# Tuning an antibody Fv against VNG_1110C

An arginine projects from a strand of VNG_1110C, a Halobacterium salinarum protein, placing a positive charge beside a hydrophobic valine and isoleucine. The site continues along a strand edge to a polar loop and a helix.

Target: MGDPAAYRDSTQIVLPVGTLEDIEVDLEAEFMVSVFRPTDAEIVRIIGSPVVIKEVTEFLTRHGVHMP

Starting Fv: VH: EVQLLESGGGLVQPGGSLRLSCAASGFTSDLALESWVRQAPGKGLEWVSSIYTFDGYTYYADSVKGRFTISRDNSKNTLYLQMNSLRAEDTAVYYCARTEVIGGILYFQFEVWGQGTTVTVSS VL: QAVLTQPASLSASPGASASLTCTLRSGLSVGDYTIYWYQQKPGSPPQYLLRYYDDDIKQQGSGVPSRFSGSKDASANAGILLISGLQSEDEADYYCMIFDNDGHVFGGGTKLTVL

Co-folded model of the target and the binder:
Amino acid sequence: MGDPAAYRDSTQIVLPVGTLEDIEVDLEAEFMVSVFRPTDAEIVRIIGSPVVIKEVTEFLTRHGVHMP
Amino acid sequence: EVQLLESGGGLVQPGGSLRLSCAASGFTSDLALESWVRQAPGKGLEWVSSIYTFDGYTYYADSVKGRFTISRDNSKNTLYLQMNSLRAEDTAVYYCARTEVIGGILYFQFEVWGQGTTVTVSS
Amino acid sequence: QAVLTQPASLSASPGASASLTCTLRSGLSVGDYTIYWYQQKPGSPPQYLLRYYDDDIKQQGSGVPSRFSGSKDASANAGILLISGLQSEDEADYYCMIFDNDGHVFGGGTKLTVL
């Protein structure tokens, strides 16, 4: 399923840090993504393949996250 | 519309240093990827370095790691490239480029380009 | 072995179509990558044309005519830029690119001549 080379192409969801605090789901557990929260930044990045990022975007929208 | 203007190119000897600037205007979002891409005379495009404007994360081509530093002054909306230990093979037109986060998503194209500034490294 | 290989030149007639290829090296699969395309005319900076991952995940650049389109040929391990209805203004250098975790990699470029 996951050839490491197959998941090197990435896109990213970029959201304010607090946007996900009401989501009860661990995104890294449910999707093939990495969640990166840089030190001292007001932004969180969700990194994954184009297909997975599309799935996560749909999930977040269904759970009331405003995708700017 | 987004506009990018590079400056700071010139003639420099091997081992020397130069700082390039890229002033950005006309954008509607502070969430962007800003990059330097170069093109040696008669050659193709080579990506040099990028920075995320929103968290300051930077990354570099192997050919310039340790010699070049990308940075951004957010108060001036100006991207910089500090080039040290310059070599003849760094001779190129240097373009700055920008793409914005749209709909909460960042893709990695170089959407908007400046006109370029020329760096010549010659004895 | 170069990461992305493009033919150095290609010629085609006005009104015809041109198919520009961007072949990934062995060890990489084109199905796993978004292929980004750029046009560059002499004396000008490059201009973003489009990106293509698959028919559901693609994007035409702002102001880019619909006669430019992307696709992939999996058997050749290649991204494809198709330019239909060729016009003299399409004579230019064309670059493909991929993003690979903290790196942007360009192909060597194809010079398209419209004769």

Numbering is sequential along each chain. All structures and outcomes here are computed predictions, unverified by experiment.

Initially, CDR-H2 covers that arginine, target R45, while CDR-H3 pairs with the backbone of target Q12 and V14. The light chain meets the loop around target D9 and the helix at P50.

## Mutant 1

Swapped into the starting design, heavy-chain Y57S, I102T and G103N leave predicted binding about the same. In CDR-H3, N103 keeps the backbone hydrogen bond to target P68, while positions 57 and 102 remain peripheral. The starting design stays the running best.

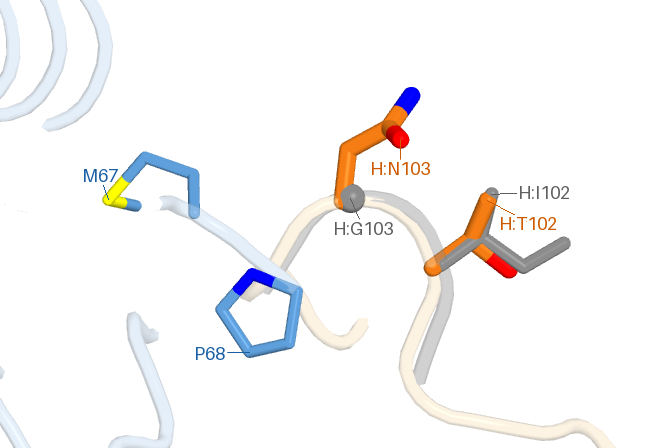
Heavy-chain G103N and I102T near target M67 and P68, with old side chains gray, new ones orange and target residues blue. These views use one predicted model apiece and draw its polar contacts as dashes; the description keeps to bonds found in a majority of the models.

## Mutant 2

For heavy-chain F54I and L106T with light-chain L28E and D32H, the predicted verdict is strongly unfavorable. No reliable pose emerges, so contacts cannot explain it. Losing the heavy-chain F54 ring, which covered target V14, I43 and R45, is one possibility.

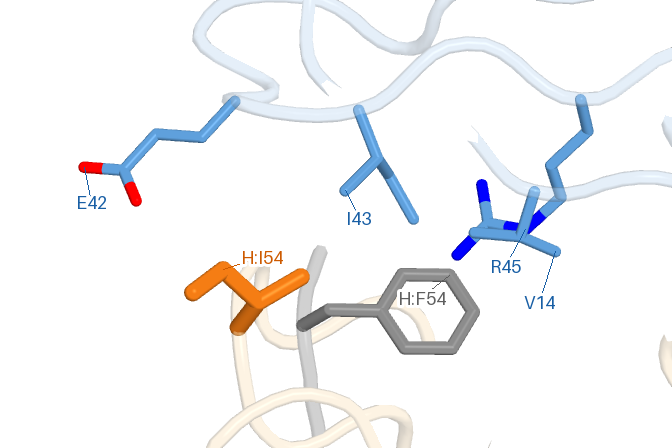
Heavy-chain F54I with target V14, E42, I43 and R45.

## Mutant 3

Relative to the running best, heavy-chain F54L and G104F with light-chain D32F and Y33A make the modelled interaction weaker. Heavy-chain F104 adds packing around target L15 and P16, but L54 only grazes target I43. Light-chain T34 also loses its hydrogen bonds to target D9. These losses may outweigh the added surface.

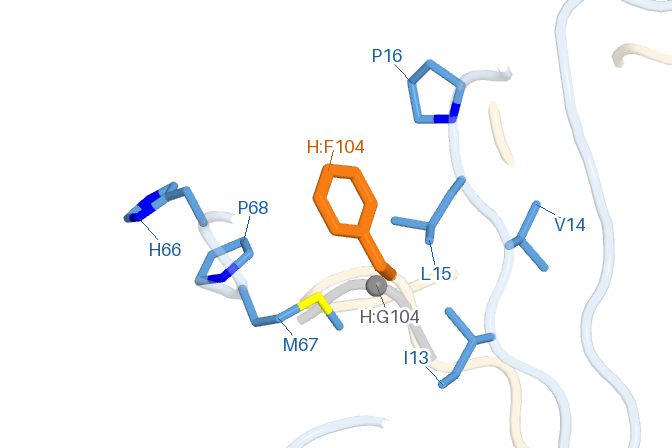
Heavy-chain G104F with target V14, L15, P16, M67 and P68.

## Mutant 4

The predicted effect of heavy-chain Y57T and Y107W with light-chain F99Y and N101S is favorable. In CDR-H3, Y107 rested against target T11 alone, whereas the larger indole also reaches P50, bridging strand and helix. That plausibly explains the gain, since the other three positions only skim the target, but no substitution is isolated. All four carry forward.

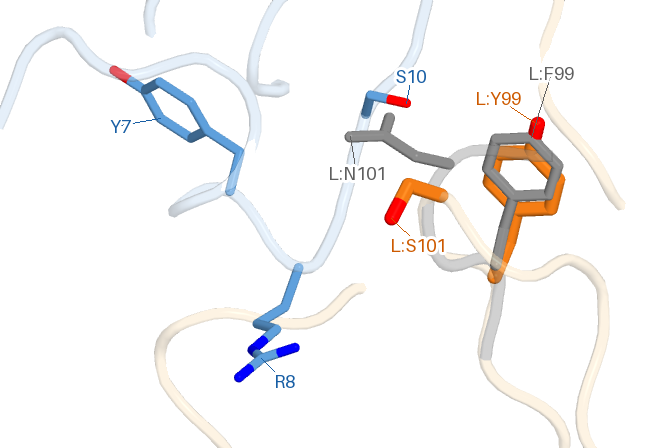
Light-chain N101S and F99Y near target Y7, R8 and S10.

## Mutant 5

Swapped into the running best, heavy-chain Y52S and G103Y with light-chain D32N sharply impair predicted binding. In CDR-H2, Y52 hydrogen-bonded to target Q12 and lay against R45, and serine appears too short for either job. New light-chain contacts along target Y7 to D9 apparently cannot compensate.

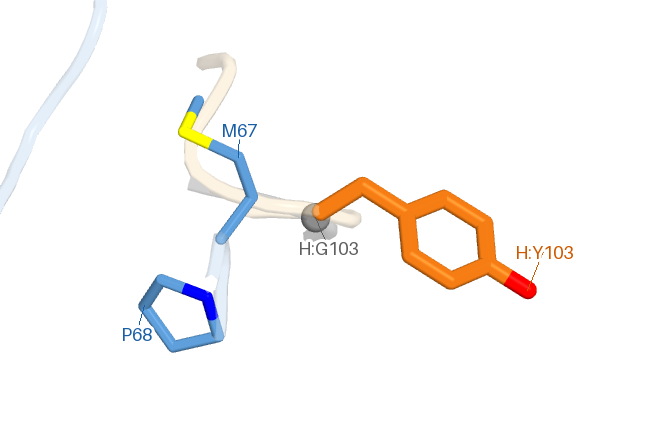
Heavy-chain G103Y beside target M67 and P68.

## Mutant 6

Looking at heavy-chain L106Q with light-chain Y33R and D100Y, the computed verdict is unfavorable. Heavy-chain Q106 preserves leucine's strand contacts. Both light-chain replacements engage target Y7, but an acid leaves target R8 and an arginine arrives beside it, suggesting a poorer charge match.

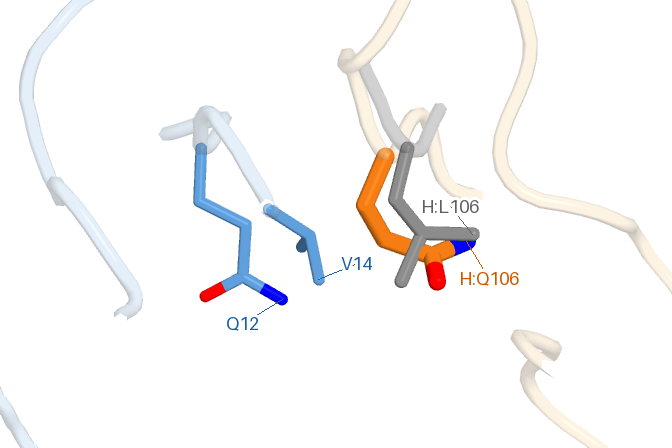
Heavy-chain L106Q with target Q12 and V14.

## Mutant 7

Compared with the running best, heavy-chain Y52Q and G103F weaken the predicted interaction. Glutamine still bonds to target Q12 but lacks the ring that lay on R45. Heavy-chain F103 settles against target L15 and P16, giving up the backbone bond to P68. Either loss could matter.

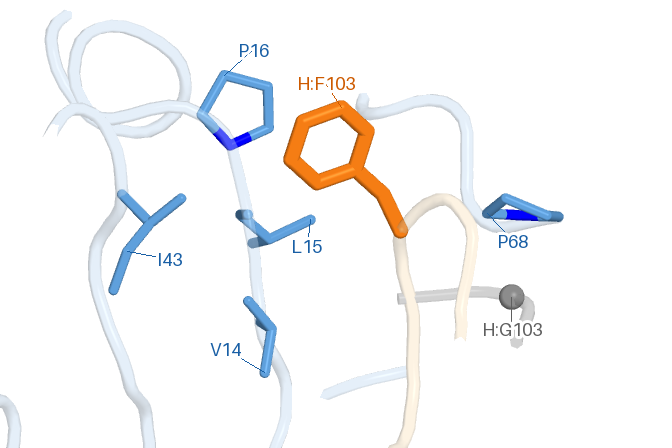
Heavy-chain G103F near target L15, P16 and P68, with the old binder overlaid on the new pose.

## Mutant 8

The modelled effect of heavy-chain W107Y with light-chain T34I and Y99F is probably detrimental. Heavy-chain Y107 falls short of target P50. In CDR-L1, I34 reaches that proline but has no hydroxyl for target D9, leaving only the backbone hydrogen bond there.

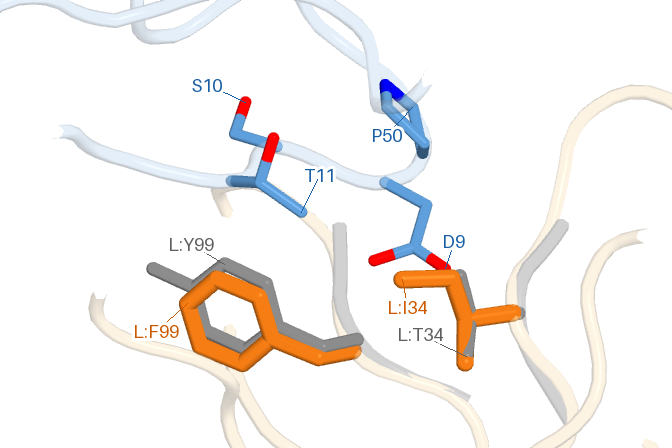
Light-chain T34I and Y99F with target D9, S10, T11 and P50.

## Mutant 9

Introduced into the running best, heavy-chain V101I and I105V impair predicted binding. Both conservative CDR-H3 substitutions retain their contacts: position 101 sits against target V14, and 105 brushes the strand and helix. The contacts offer no clear explanation.

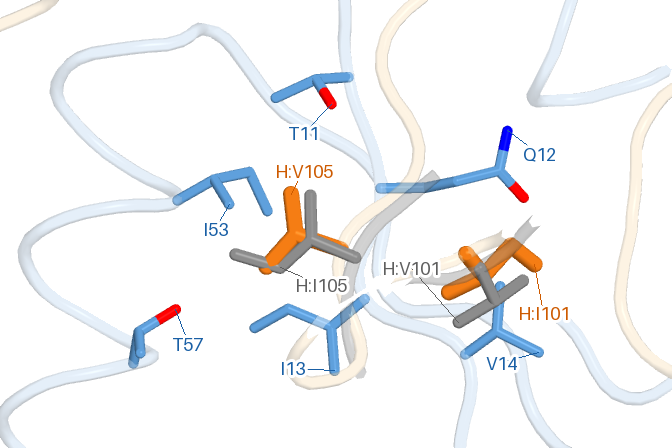
Heavy-chain I105V and V101I with target T11 to V14, I53 and T57.

## Mutant 10

For heavy-chain F54D and W107T with light-chain Y53I and D100E, the computed verdict is strongly unfavorable. Heavy-chain D54 forms a salt bridge with target R45, but neighboring D55 loses its own, so the bridge merely moves. Meanwhile, heavy-chain position 54 lets go of target V14, and 107 of target P50. Stripping out aromatic surface is the likely cost.

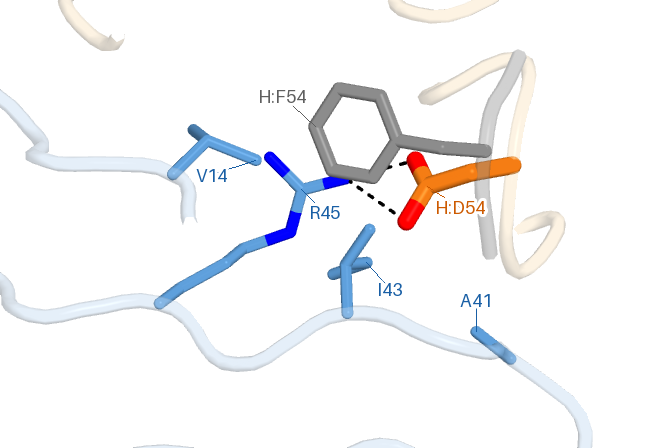
Heavy-chain F54D with target V14, A41, I43 and R45.

## Mutant 11

Relative to the running best, heavy-chain L31I, T57S and W107Y make the predicted interaction weaker. Positions 31 and 57 stay marginal, while tyrosine again misses target P50. This supports a preference for tryptophan, although CDR-H2 also loses some packing.

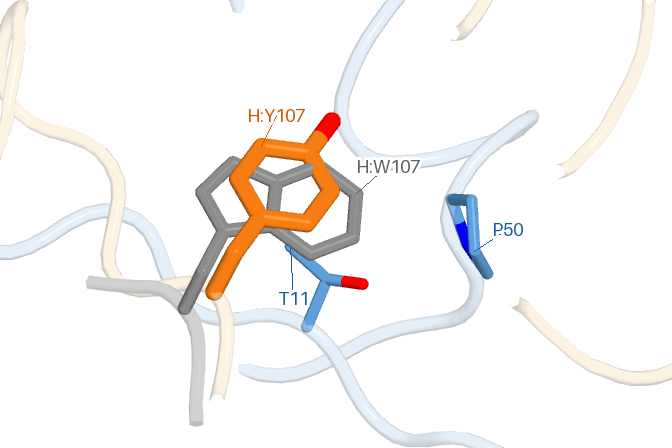
Heavy-chain W107Y with target T11 and P50.

## Mutant 12

The expected effect of heavy-chain T57S with light-chain T34I and Y99F is detrimental. Heavy-chain S57 gains a hydrogen bond to target R45, but light-chain I34 loses both bonds to target D9. It also contacts target P50 as heavy-chain W107 loses that contact, hinting at competition for space.

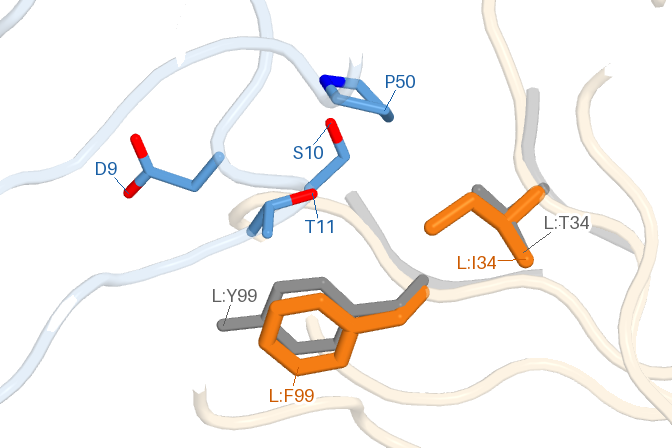
Light-chain T34I and Y99F beside target D9, S10, T11 and P50.

## Mutant 13

Placed in the running best, heavy-chain V101W and G103Y with light-chain T34L severely impair modelled binding. Heavy-chain W101 leaves target V14, Y103 loses the backbone bond to target P68, and light-chain L34 drops the bonds to target D9. CDR-H2 contacts suffer too, suggesting that the extra bulk shifts the pose.

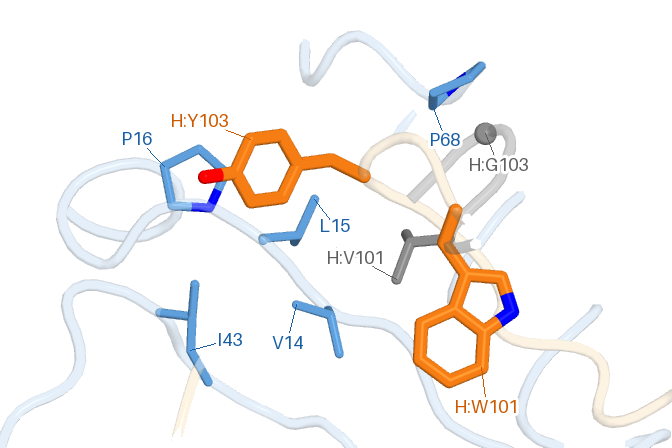
Heavy-chain G103Y and V101W near target V14, L15, P16, I43 and P68, with the old binder overlaid on the new pose.

## Mutant 14

Looking at heavy-chain Q109E with light-chain D32E and Y53H, the predicted verdict is slightly favorable. In CDR-L2, the smaller H53 keeps target P50 but releases V51, and heavy-chain F108 picks up target S10. Neither glutamate makes a firm contact, so the cause is unclear. All three join the running best.

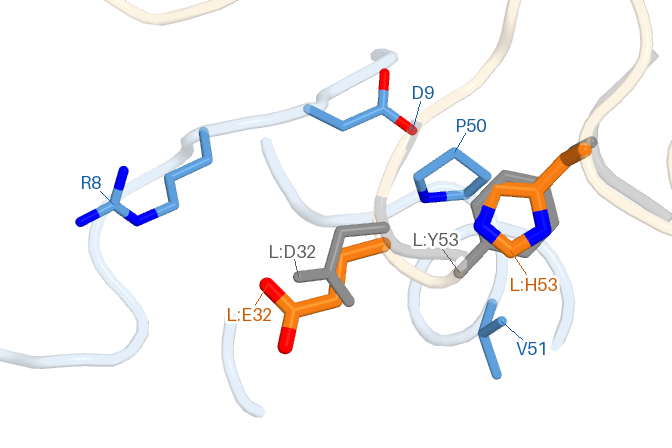
Light-chain Y53H and D32E with target R8, D9, P50 and V51.

## Mutant 15

Against the running best, heavy-chain T28I and I102T make the computed interaction slightly stronger. Position 28, in CDR-H1, has no lasting contact before or after, and T102 only grazes target P68. A polar residue may suit that CDR-H3 position, but the contacts settle little. Both carry forward.

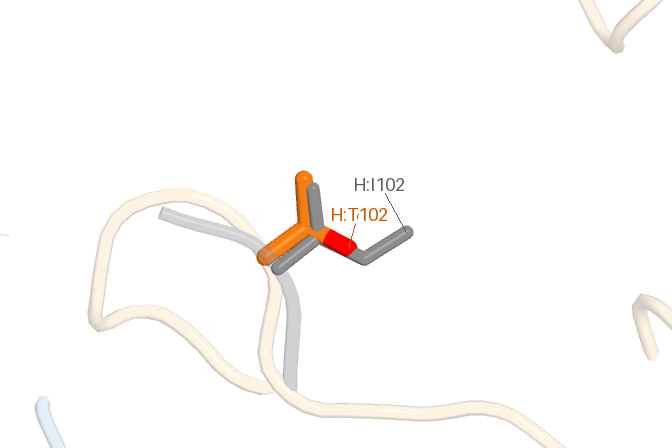
Heavy-chain I102T, with no target residue near enough to draw.

## Mutant 16

The predicted effect of heavy-chain L33K, E100D and F108H with light-chain G103E is roughly neutral. In CDR-H3, histidine replaces packing against target S10 with a hydrogen bond to its backbone, perhaps an even trade. The other three make no stable target contact. None is kept.

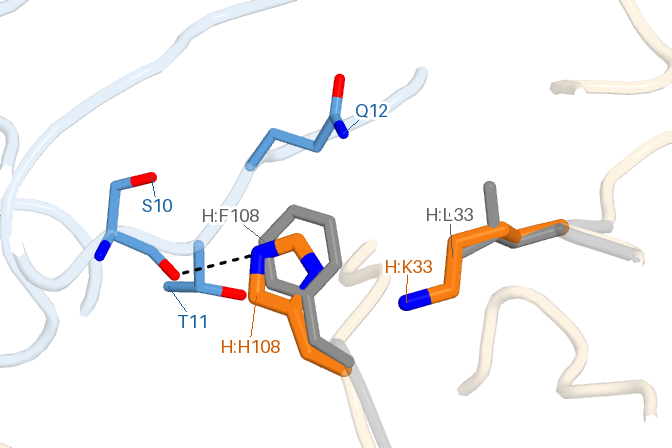
Heavy-chain F108H and L33K with target S10, T11 and Q12.

## Mutant 17

Swapped into the running best, heavy-chain Y52W and W107E with light-chain E32H and Y99D greatly impair predicted binding. The pose is too uncertain to read new contacts. Putting a charge where the indole covered target T11 and P50 is one plausible contributor.

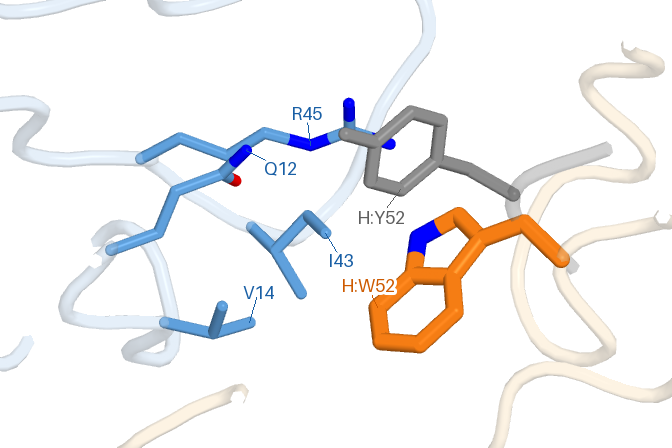
Heavy-chain Y52W with target Q12, V14, I43 and R45.

## Mutant 18

For heavy-chain I28T, T102I and F108H with light-chain Y99F, the modelled verdict is about neutral. Histidine again bonds to the backbone of target S10, and light-chain position 99 stays peripheral. Undoing mutant 15 has little apparent cost in this combination, consistent with its small gain. The running best stands.

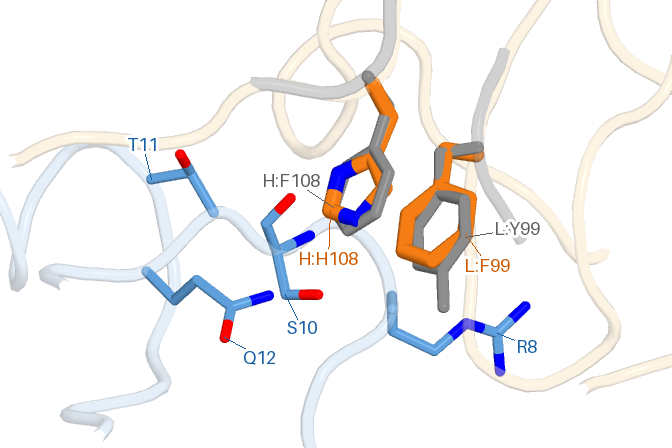
Heavy-chain F108H and light-chain Y99F with target R8, S10, T11 and Q12.

## The final design

The overall best is mutant 15, predicted to bind far better than the start. It carries heavy-chain T28I, Y57T, I102T, Y107W and Q109E, plus light-chain D32E, Y53H, F99Y and N101S.

Final Fv: VH: EVQLLESGGGLVQPGGSLRLSCAASGFISDLALESWVRQAPGKGLEWVSSIYTFDGTTYYADSVKGRFTISRDNSKNTLYLQMNSLRAEDTAVYYCARTEVTGGILWFEFEVWGQGTTVTVSS VL: QAVLTQPASLSASPGASASLTCTLRSGLSVGEYTIYWYQQKPGSPPQYLLRYHDDDIKQQGSGVPSRFSGSKDASANAGILLISGLQSEDEADYYCMIYDSDGHVFGGGTKLTVL

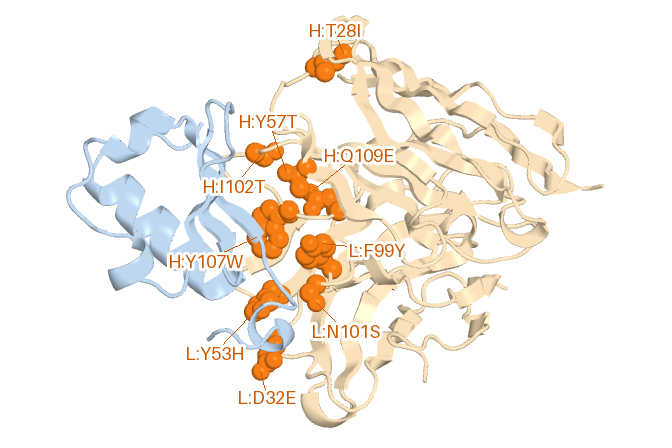
The final complex, with the target pale blue, the binder pale orange and side chains that differ from the start as orange spheres.

## What this target wants

The predictions favor a CDR-H3 that pairs its backbone with target Q12, V14 and P68, with valine at heavy-chain 101, glycines at 103 and 104, and tryptophan at 107 spanning target T11 and P50. Around target R45, they favor aromatics beside an acid: heavy-chain Y52 bonding to target Q12, F54 covering target V14 and I43, and D55 supplying the salt bridge. Target D9 appears best served by the small hydroxyl side chain of light-chain T34, while light-chain H53 and I57 cover the helix.

Heavy-chain 108 seems to accept phenylalanine or histidine, and 103 tolerates asparagine. Because the substitutions come in groups, these preferences are inferences. With that caution, the predictions argue against aromatics at heavy-chain 101, 103 or 104, removing the rings at heavy-chain 52, 54 or 107, and trading the light-chain T34 hydroxyl for hydrophobic bulk.